# Shaping a minibinder against a MaoC family dehydratase

The target was a MaoC family dehydratase from Armatimonas sp., possibly a single domain of the full protein.

Target sequence: MTIVPDLTALAERVGDEVAVSEWLCVDQERIQRFADATDDHQWIHVDPERAKQESLYGTTLVHGFLLLSLLPAFSAKAFSIQSGYRMILNCGVRAARFLRPVPSGANLRARFTLQSLEPVLMGKEAVWELVLEREGEPKPVAQVEWILRYLR

The starting design, a 70-residue minibinder: MTKEEKIEQAKRDFEVGLKRIEAEAKMLKQAAVKILGPEKGEEEIAELEEEAIINAKENLEQRIKKALKA

Predicted complex (target, then binder):
């Protein structure tokens, strides 16, 4: 857990890898809940027996958008900015690339690099580069550019 | 990037940031005037814009200092 006192301290880290999250396991139960919430019940995600018999991967796979939806959870397990804002606004994703399939039960973490932190009318806007890693896999499973505003 | 390239990028980002601050101030002015009235609404947005411009200048100075240290 990286502790950053305020936005001034965060600004000193532009260009740096600021934090690496704890590992988070994405199990079948979580995949099923996401499938139910989004109405995406494709068998490759929700049918372990069929995946075992018919998939090239031998297991169900995590939805790409589930990985994207977990960014706040990874952030909460990686760093804390203690002061300098009243609200954090999710302003979207500038880019997302899903590079490798992620099997059910994978342990994942995110590496957070601060690409920029620039003033805006009511605070500061950060662009975070996230590299998602699977335990035991040397290559990234996803890369995301996430836009957050830290509002006064 | 070289020191010169970092400084030039900081200057470009600053100019873009000023344009964004101005555009956002224009977008919020209509709501501020509606809520607070024309005089107070415009004054509130002008104060926010001035503060944001000051912060943008300080940010540019910090980025230039960081680039010169590297």
């Amino acid at each position: 857990m990286t502790i950053v006192p305020d936005l001034t301290a965060l600004a000193e880290r532009v260009g740096d890898e600021v934090a690496v999250s704890e590992w988070l396991c994405v199990d079948q139960e979580r995949i099923q809940r996401f499938a139910d919430a989004t109405d995406d019940h494709q068998w490759i995600h929700v049918d372990p027996e069929r995946a075992k018999q018919e998939s090239l991967y031998g297991t169900t796979l995590v939805h790409g958008f589930l990985l994207l939806s977990l960014l706040p959870a990874f952030s909460a397990k990686a760093f804390s900015i203690q002061s300098g804002y009243r609200m954090i606004l999710n302003c979207g994703v500038r880019a997302a690339r899903f590079l490798r399939p992620v099997p059910s039960g994978a342990n994942l973490r995110a590496r957070f690099t601060l690409q920029s932190l620039e003033p805006v009318l009511m605070g500061k806007e950060a662009v975070w580069e996230l590299v998602l890693e699977r335990e035991g896999e040397p290559k990234p499973v996803a890369q995301v550019e996430w836009i957050l505003r830290y509002l006064r | 990037m070289t020191k010169e390239e970092k400084i030039e990028q900081a200057k470009r980002d600053f100019e873009v940031g000023l344009k964004r601050i101005e555009a956002e101030a224009k977008m919020l002015k209509q709501a501020a005037v509606k809520i607070l009235g024309p005089e107070k609404g415009e004054e509130e947005i002008a104060e926010l814009e001035e503060e944001a411009i000051i912060n943008a200048k300080e940010n540019l100075e910090q980025r230039i200092k960081k680039a010169l240290k590297a």

The site centred on a target strand that runs through E118 and P119 into a greasy loop of V120, L121 and M122. Around it lay the target's charged E125, R149 and R152, along with the short stretch from A11 to V14. The binder met this surface with two helices, helix 1 carrying R20, I21 and E24, and helix 2 contributing residues from L48 to K66.

All structures and binding outcomes here were computed, and none was measured. Each variant was built from, and compared with, the parent sequence, meaning the best design up to that point.

## The greasy loop and its charged rim

The first variant combined L28A and Q62L and was a better predicted binder. Binder L28 had rested against target L121, which the smaller alanine only grazed. At position 62, glutamine had brushed target A11, and leucine brushed both A11 and E12. Such light contacts did not explain the gain or show which substitution supplied it. Both entered the parent sequence.

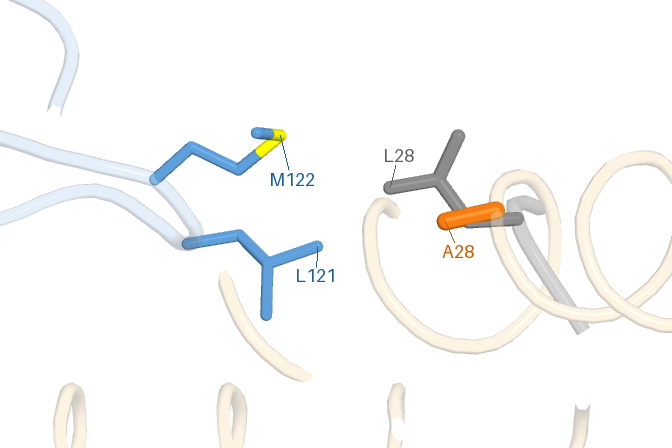
L28A beside target L121 and M122, with the old side chain gray, the new one orange and target residues blue, as in all the close-ups. Each close-up shows one of several predicted models, with close polar atoms joined by dashes; some don't hold up in repeat predictions, and the text doesn't count them.

D13A with E51W caused a large predicted loss. Binder D13 had sat near the like-charged target E118, while binder E51 had formed a salt bridge with target R152. The variant could not be placed reliably on the target. Losing the bridge or adding tryptophan's bulk may have outweighed any relief from repulsion.

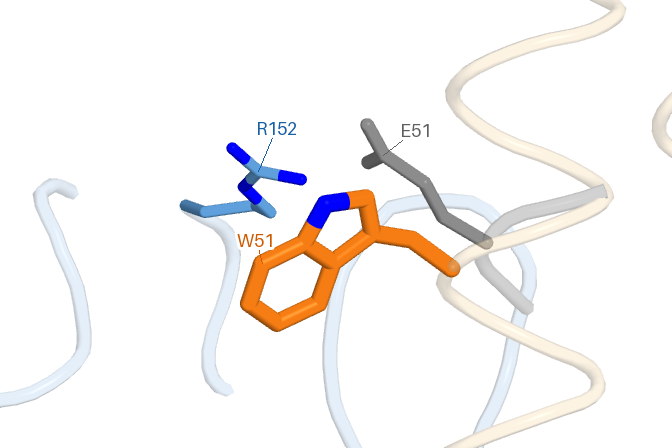
E51W shown with target R152.

A25Y together with R63W was strongly disfavored by the calculation. Binder A25 had just reached target L121, and binder R63 had paired with target E118. No dependable binding mode remained. Tryptophan cannot supply the positive half of a salt bridge, and tyrosine may have crowded the loop, but the effects could not be separated.

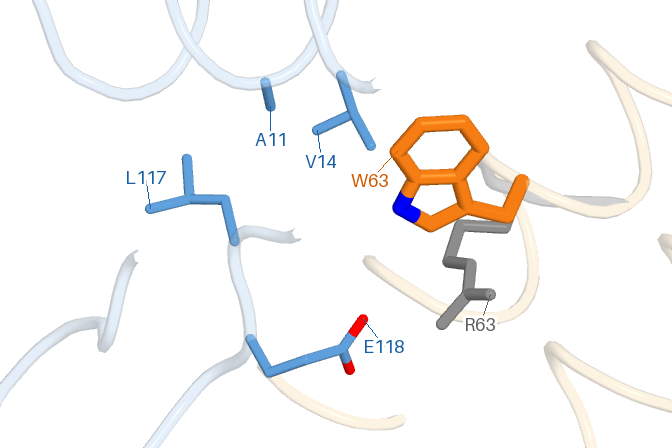
R63W, with the variant laid onto the earlier design's pose, among target A11, V14, L117 and E118.

With A52Y and A56L, the modelled interface deteriorated sharply. These binder alanines, one helical turn apart, had lain against target L121 and P119 respectively, and the variant's position on the target became uncertain. A contact made by alanine implies a close backbone approach, so at least one replacement may have been too large.

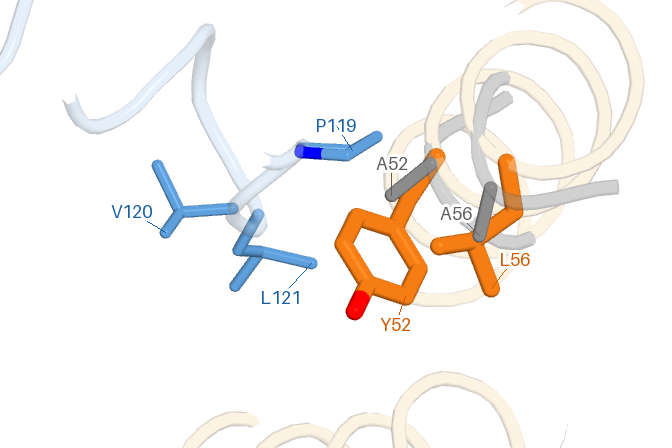
A52Y and A56L shown with target P119, V120 and L121.

Pairing E51Y with R63E was expected to reduce affinity greatly. The original residues had formed salt bridges with target R152 and E118, and the variant had no convincing docked arrangement. Tyrosine removed the charge at position 51, while glutamate at 63 would have put one acid beside another. Either could have contributed.

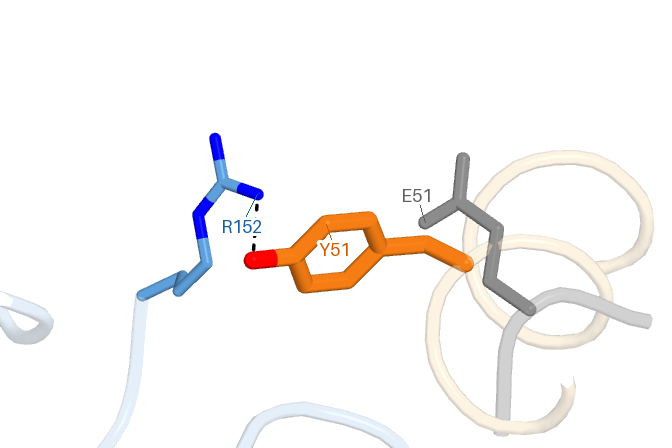
E51Y shown with target R152.

## Both binder helices and the loop between them

The variant carrying E49P and L62M was a poorer predicted binder. Proline settled against target L121, which binder E49 had only skimmed, and methionine sat more firmly on target A11 than leucine had. The closer packing therefore did not explain the result. Proline lacks the backbone NH that a helix uses for hydrogen bonding, so strain in helix 2 was one possibility.

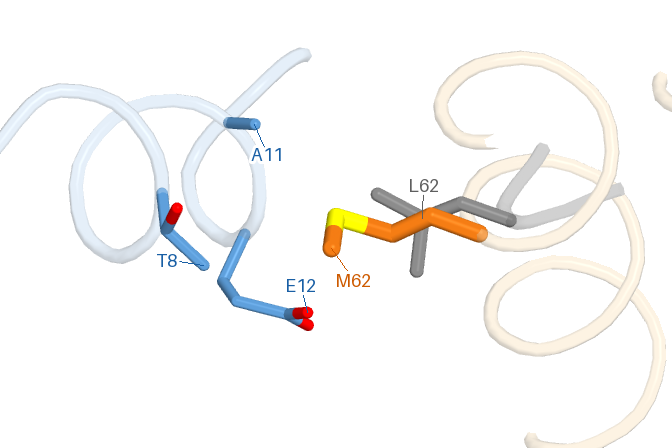
L62M shown with target T8, A11 and E12.

For E24D plus A52I, the predicted loss was large. Binder E24 had packed against target L121, hydrogen-bonded to its backbone and formed a salt bridge with target R149. Binder A52 had also touched L121. The new complex was too uncertain to interpret, though a shorter acid might have fallen short of its partners and a branched isoleucine might have crowded L121.

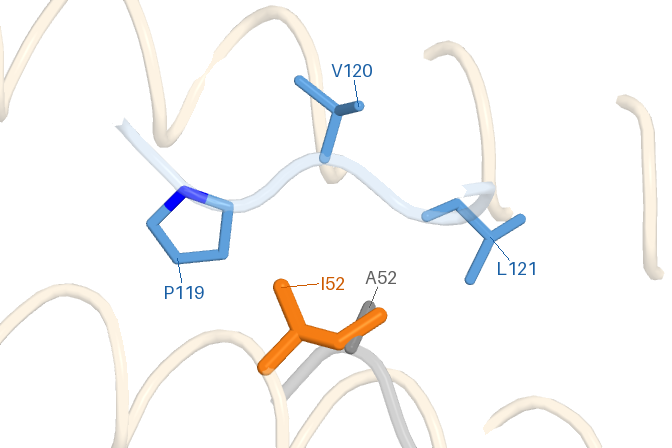
A52I shown with target P119, V120 and L121.

G37E alone made a much poorer predicted binder. G37 lay in the binder's loop without any persistent target contact, yet the variant lost its well-defined placement. Contacts offered no explanation. Glycine can adopt backbone angles that are costly for other residues, so it may have supported the turn that aligned the helices.

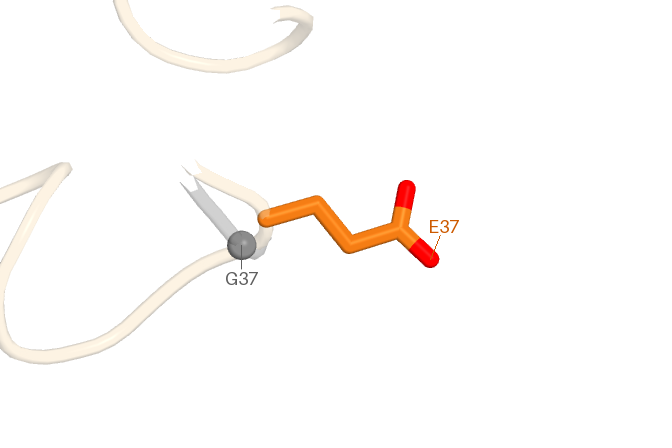
G37E, with no target residue close enough to be drawn.

When A52Y was combined with R63Y, the calculation heavily disfavored the result. The substitutions replaced a small residue against target L121 and the positive partner of target E118, and no trustworthy complex emerged. Crowding and charge loss were both plausible causes.

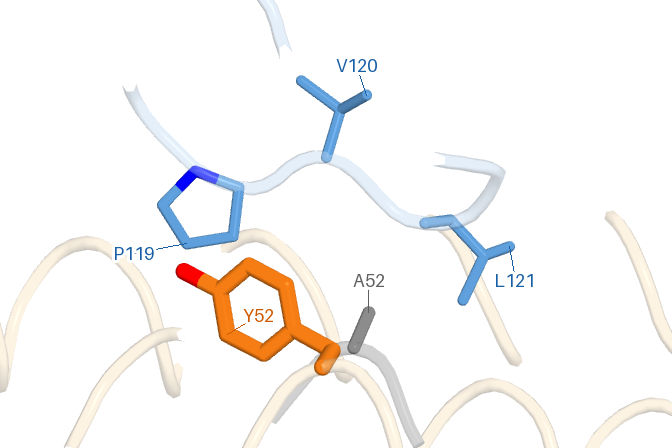
A52Y shown with target P119, V120 and L121.

E24V was expected to reduce affinity severely, and the binder no longer docked in a credible way. Valine is hydrophobic, but it could reproduce neither glutamate's hydrogen bond to the target L121 backbone nor its salt bridge with target R149. As a single substitution, it gave direct evidence that position 24 mattered, probably through those polar interactions.

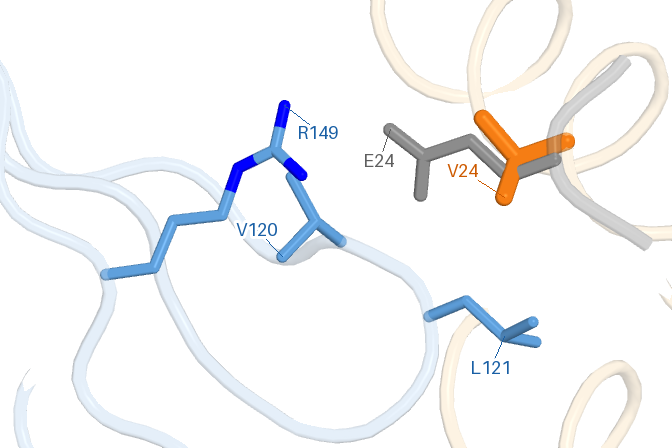
E24V shown with target V120, L121 and R149.

## Around target A11, E12, E118 and R152

K65R yielded a predicted gain. Binder K65 had made no lasting contact, whereas arginine lightly touched target E12. Its longer reach and broad, positively charged tip may have suited that acid, although the contact was faint. R65 was kept in the parent sequence.

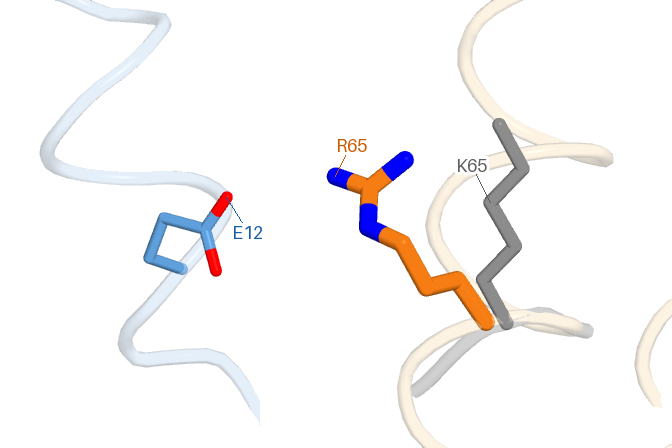
K65R shown with target E12.

With L62Y, the modelled interface deteriorated. Leucine had by now settled against target A11, but tyrosine only brushed A11 and E12. Farther along helix 2, binder L48 lost its packing with target M122. The ring may have fitted poorly and shifted the helix.

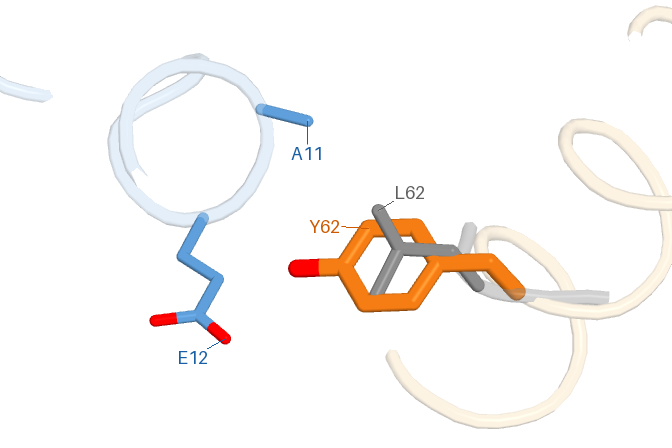
L62Y shown with target A11 and E12.

E51W and A52I together were expected to reduce affinity substantially. The parent sequence had used these positions for a salt bridge to target R152 and close packing on target L121, while the variant had no reliable placement. Each substitution had already appeared in another pair with a large predicted loss, so their individual costs stayed unresolved.

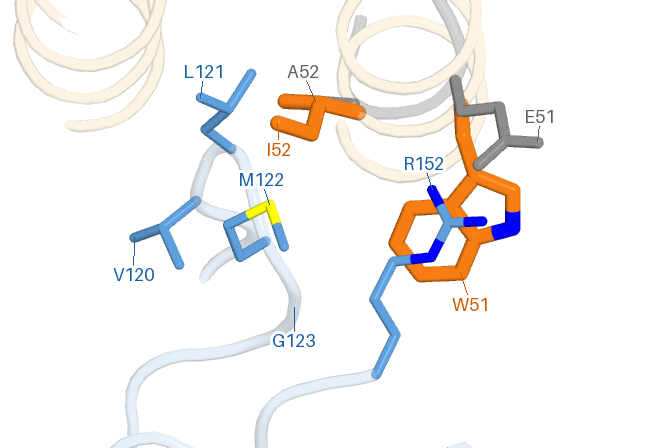
E51W and A52I, with the variant laid onto the earlier design's pose, beside target V120, L121, M122, G123 and R152.

D13K was disfavored by the calculation. Swapping the acid near target E118 for a base might have been expected to turn repulsion into attraction, but lysine made only glancing contact and formed no salt bridge. The contacts left the loss unexplained. A nearby like charge was evidently not sufficient reason to reverse it.

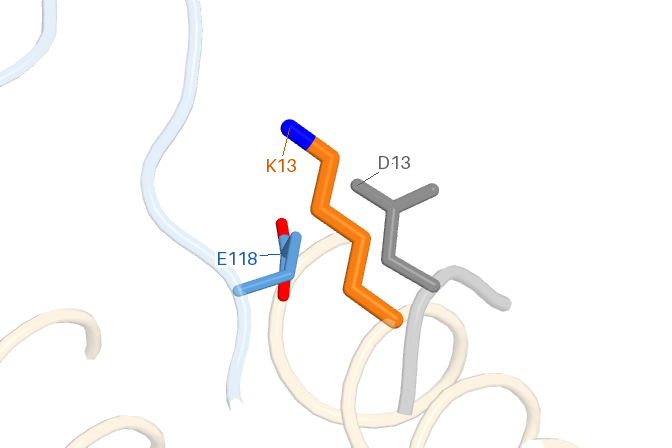
D13K shown with target E118.

## Along the face from target P119 and L121 to E12

Combining I21F and R63K produced a large predicted loss. Binder I21 had packed on target V120, and phenylalanine spread across P119, V120 and L121. Lysine preserved the salt bridge with target E118. Meanwhile, binder N55 and A56 both lost their packing on target P119, suggesting that the ring had gained its contacts by displacing helix 2.

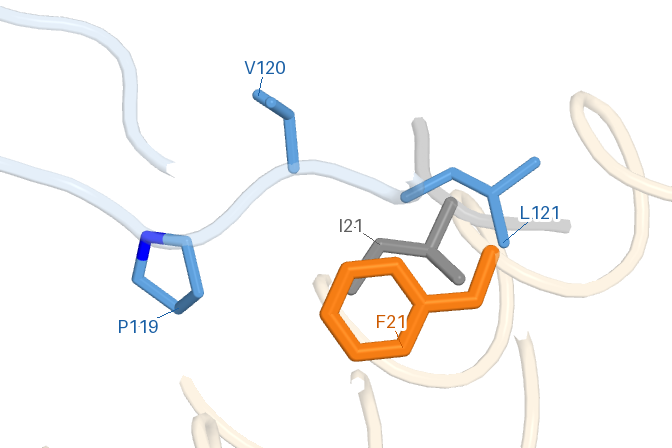
I21F shown with target P119, V120 and L121.

A56L with R63K was expected to enhance affinity. Leucine packed on target P119 as alanine had, perhaps covering more of its nonpolar ring, and lysine retained the salt bridge with target E118. Neither could be credited alone, and both joined the parent sequence. Their success together suggested that I21F and A52Y had been the more troublesome members of the earlier pairs.

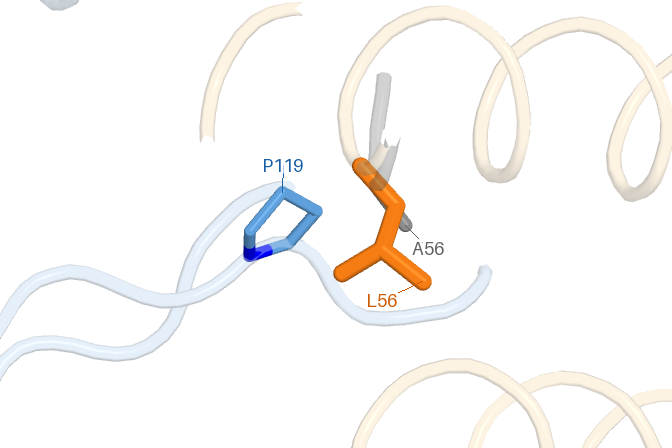
A56L shown with target P119.

E24D, paired this time with A46S, gave a poorer predicted binder. Aspartate still packed on target L121 but lost both the hydrogen bond to its backbone and the salt bridge with target R149. Binder L48 also lost its packing on L121. Position 46 made no sustained contact before or after, so the shortened acid was the likelier cause, though serine could have weakened the helix.

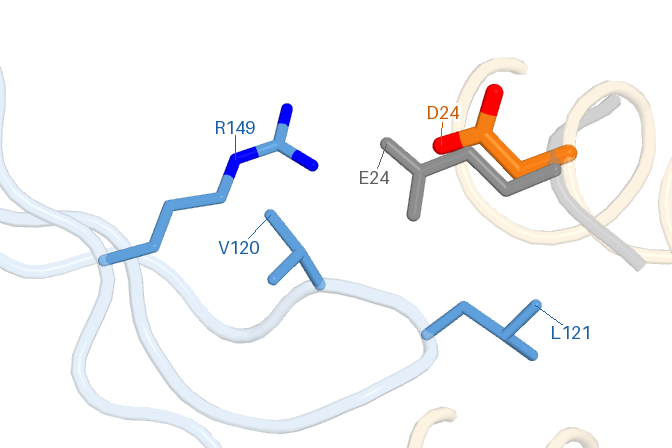
E24D shown with target V120, L121 and R149.

A predicted loss followed K66Y. Lysine had hydrogen-bonded to the backbone of target E12 and V14, whereas tyrosine merely grazed E12. Binder L62 also lost its packing on target A11, and binder R65 lost what had become a salt bridge with target E12. The flexible lysine had probably helped secure this end of helix 2.

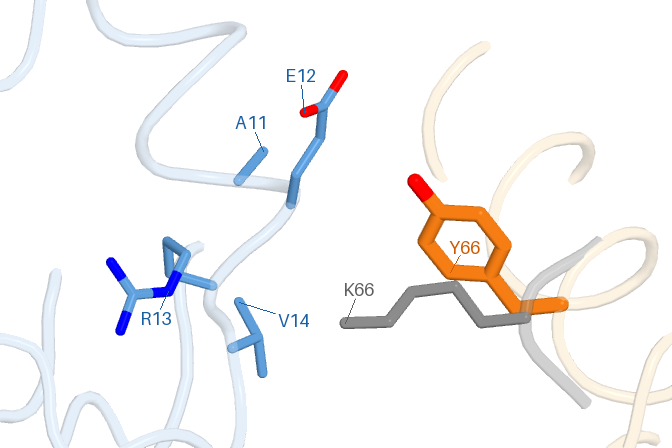
K66Y shown with target A11, E12, R13 and V14.

L62Y, tried on the updated parent sequence, was disfavored by the calculation. Tyrosine again exchanged leucine's packing on target A11 for faint contact with A11 and E12. Binder R65 lost its salt bridge with target E12, and binder K66 lost its hydrogen bonds to the target backbone at E12 and V14. In both backgrounds, the ring appeared to disturb contacts beyond its own.

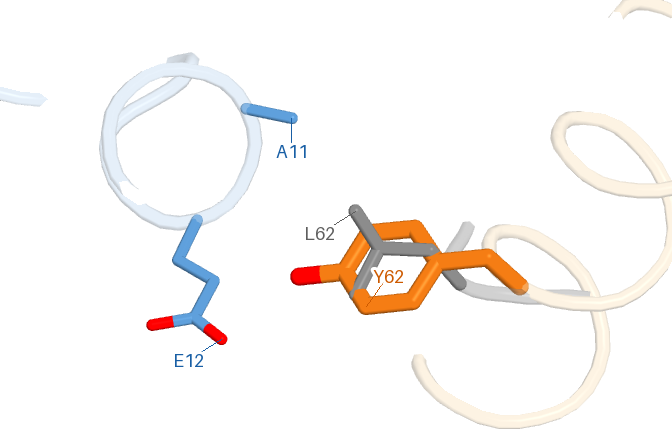
L62Y shown with target A11 and E12.

## The whole interface

The best design carried L28A, A56L, Q62L, R63K and K65R. It was a far better predicted binder than the starting design, and its interface was modelled with confidence.

Final sequence: MTKEEKIEQAKRDFEVGLKRIEAEAKMAKQAAVKILGPEKGEEEIAELEEEAIINLKENLELKIRKALKA

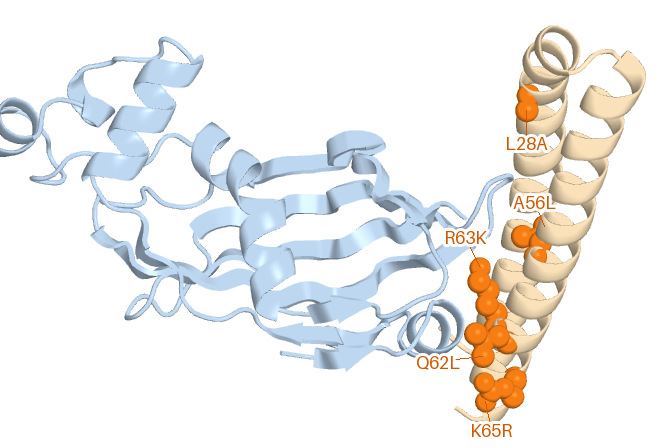
The whole final complex, with the target pale blue, the binder pale orange and side chains that differ from the start as orange spheres.

At the centre, the predictions favored close aliphatic packing around target P119 to M122. Binder I21 lay on V120, L48 on L121 and M122, A52 on L121, and L56 on P119, where N55 and N59 also packed. Position 56 accepted leucine, while every variant that enlarged position 52 fared much worse, although each also carried another substitution.

Around that centre, the predictions favored polar side chains with the right charge and reach. Glutamate at binder position 24 linked the target L121 backbone to R149, and glutamate at 51 paired with target R152. Binder R20 paired with target E125, while N59 and a basic residue at 63 engaged target E118. At the end of helix 2, the preferred arrangement was leucine at 62 on target A11, arginine at 65 against E12, and lysine at 66 reaching the backbone of E12 and V14.

The calculations argued against shortening or neutralizing binder E24, reversing the charge of D13, putting tyrosine at 62 or 66, or replacing the loop's G37 with glutamate. With less certainty, because the substitutions came in pairs, they also discouraged bulk at 21 and 52, proline within helix 2, and removing the salt bridges at 51 and 63.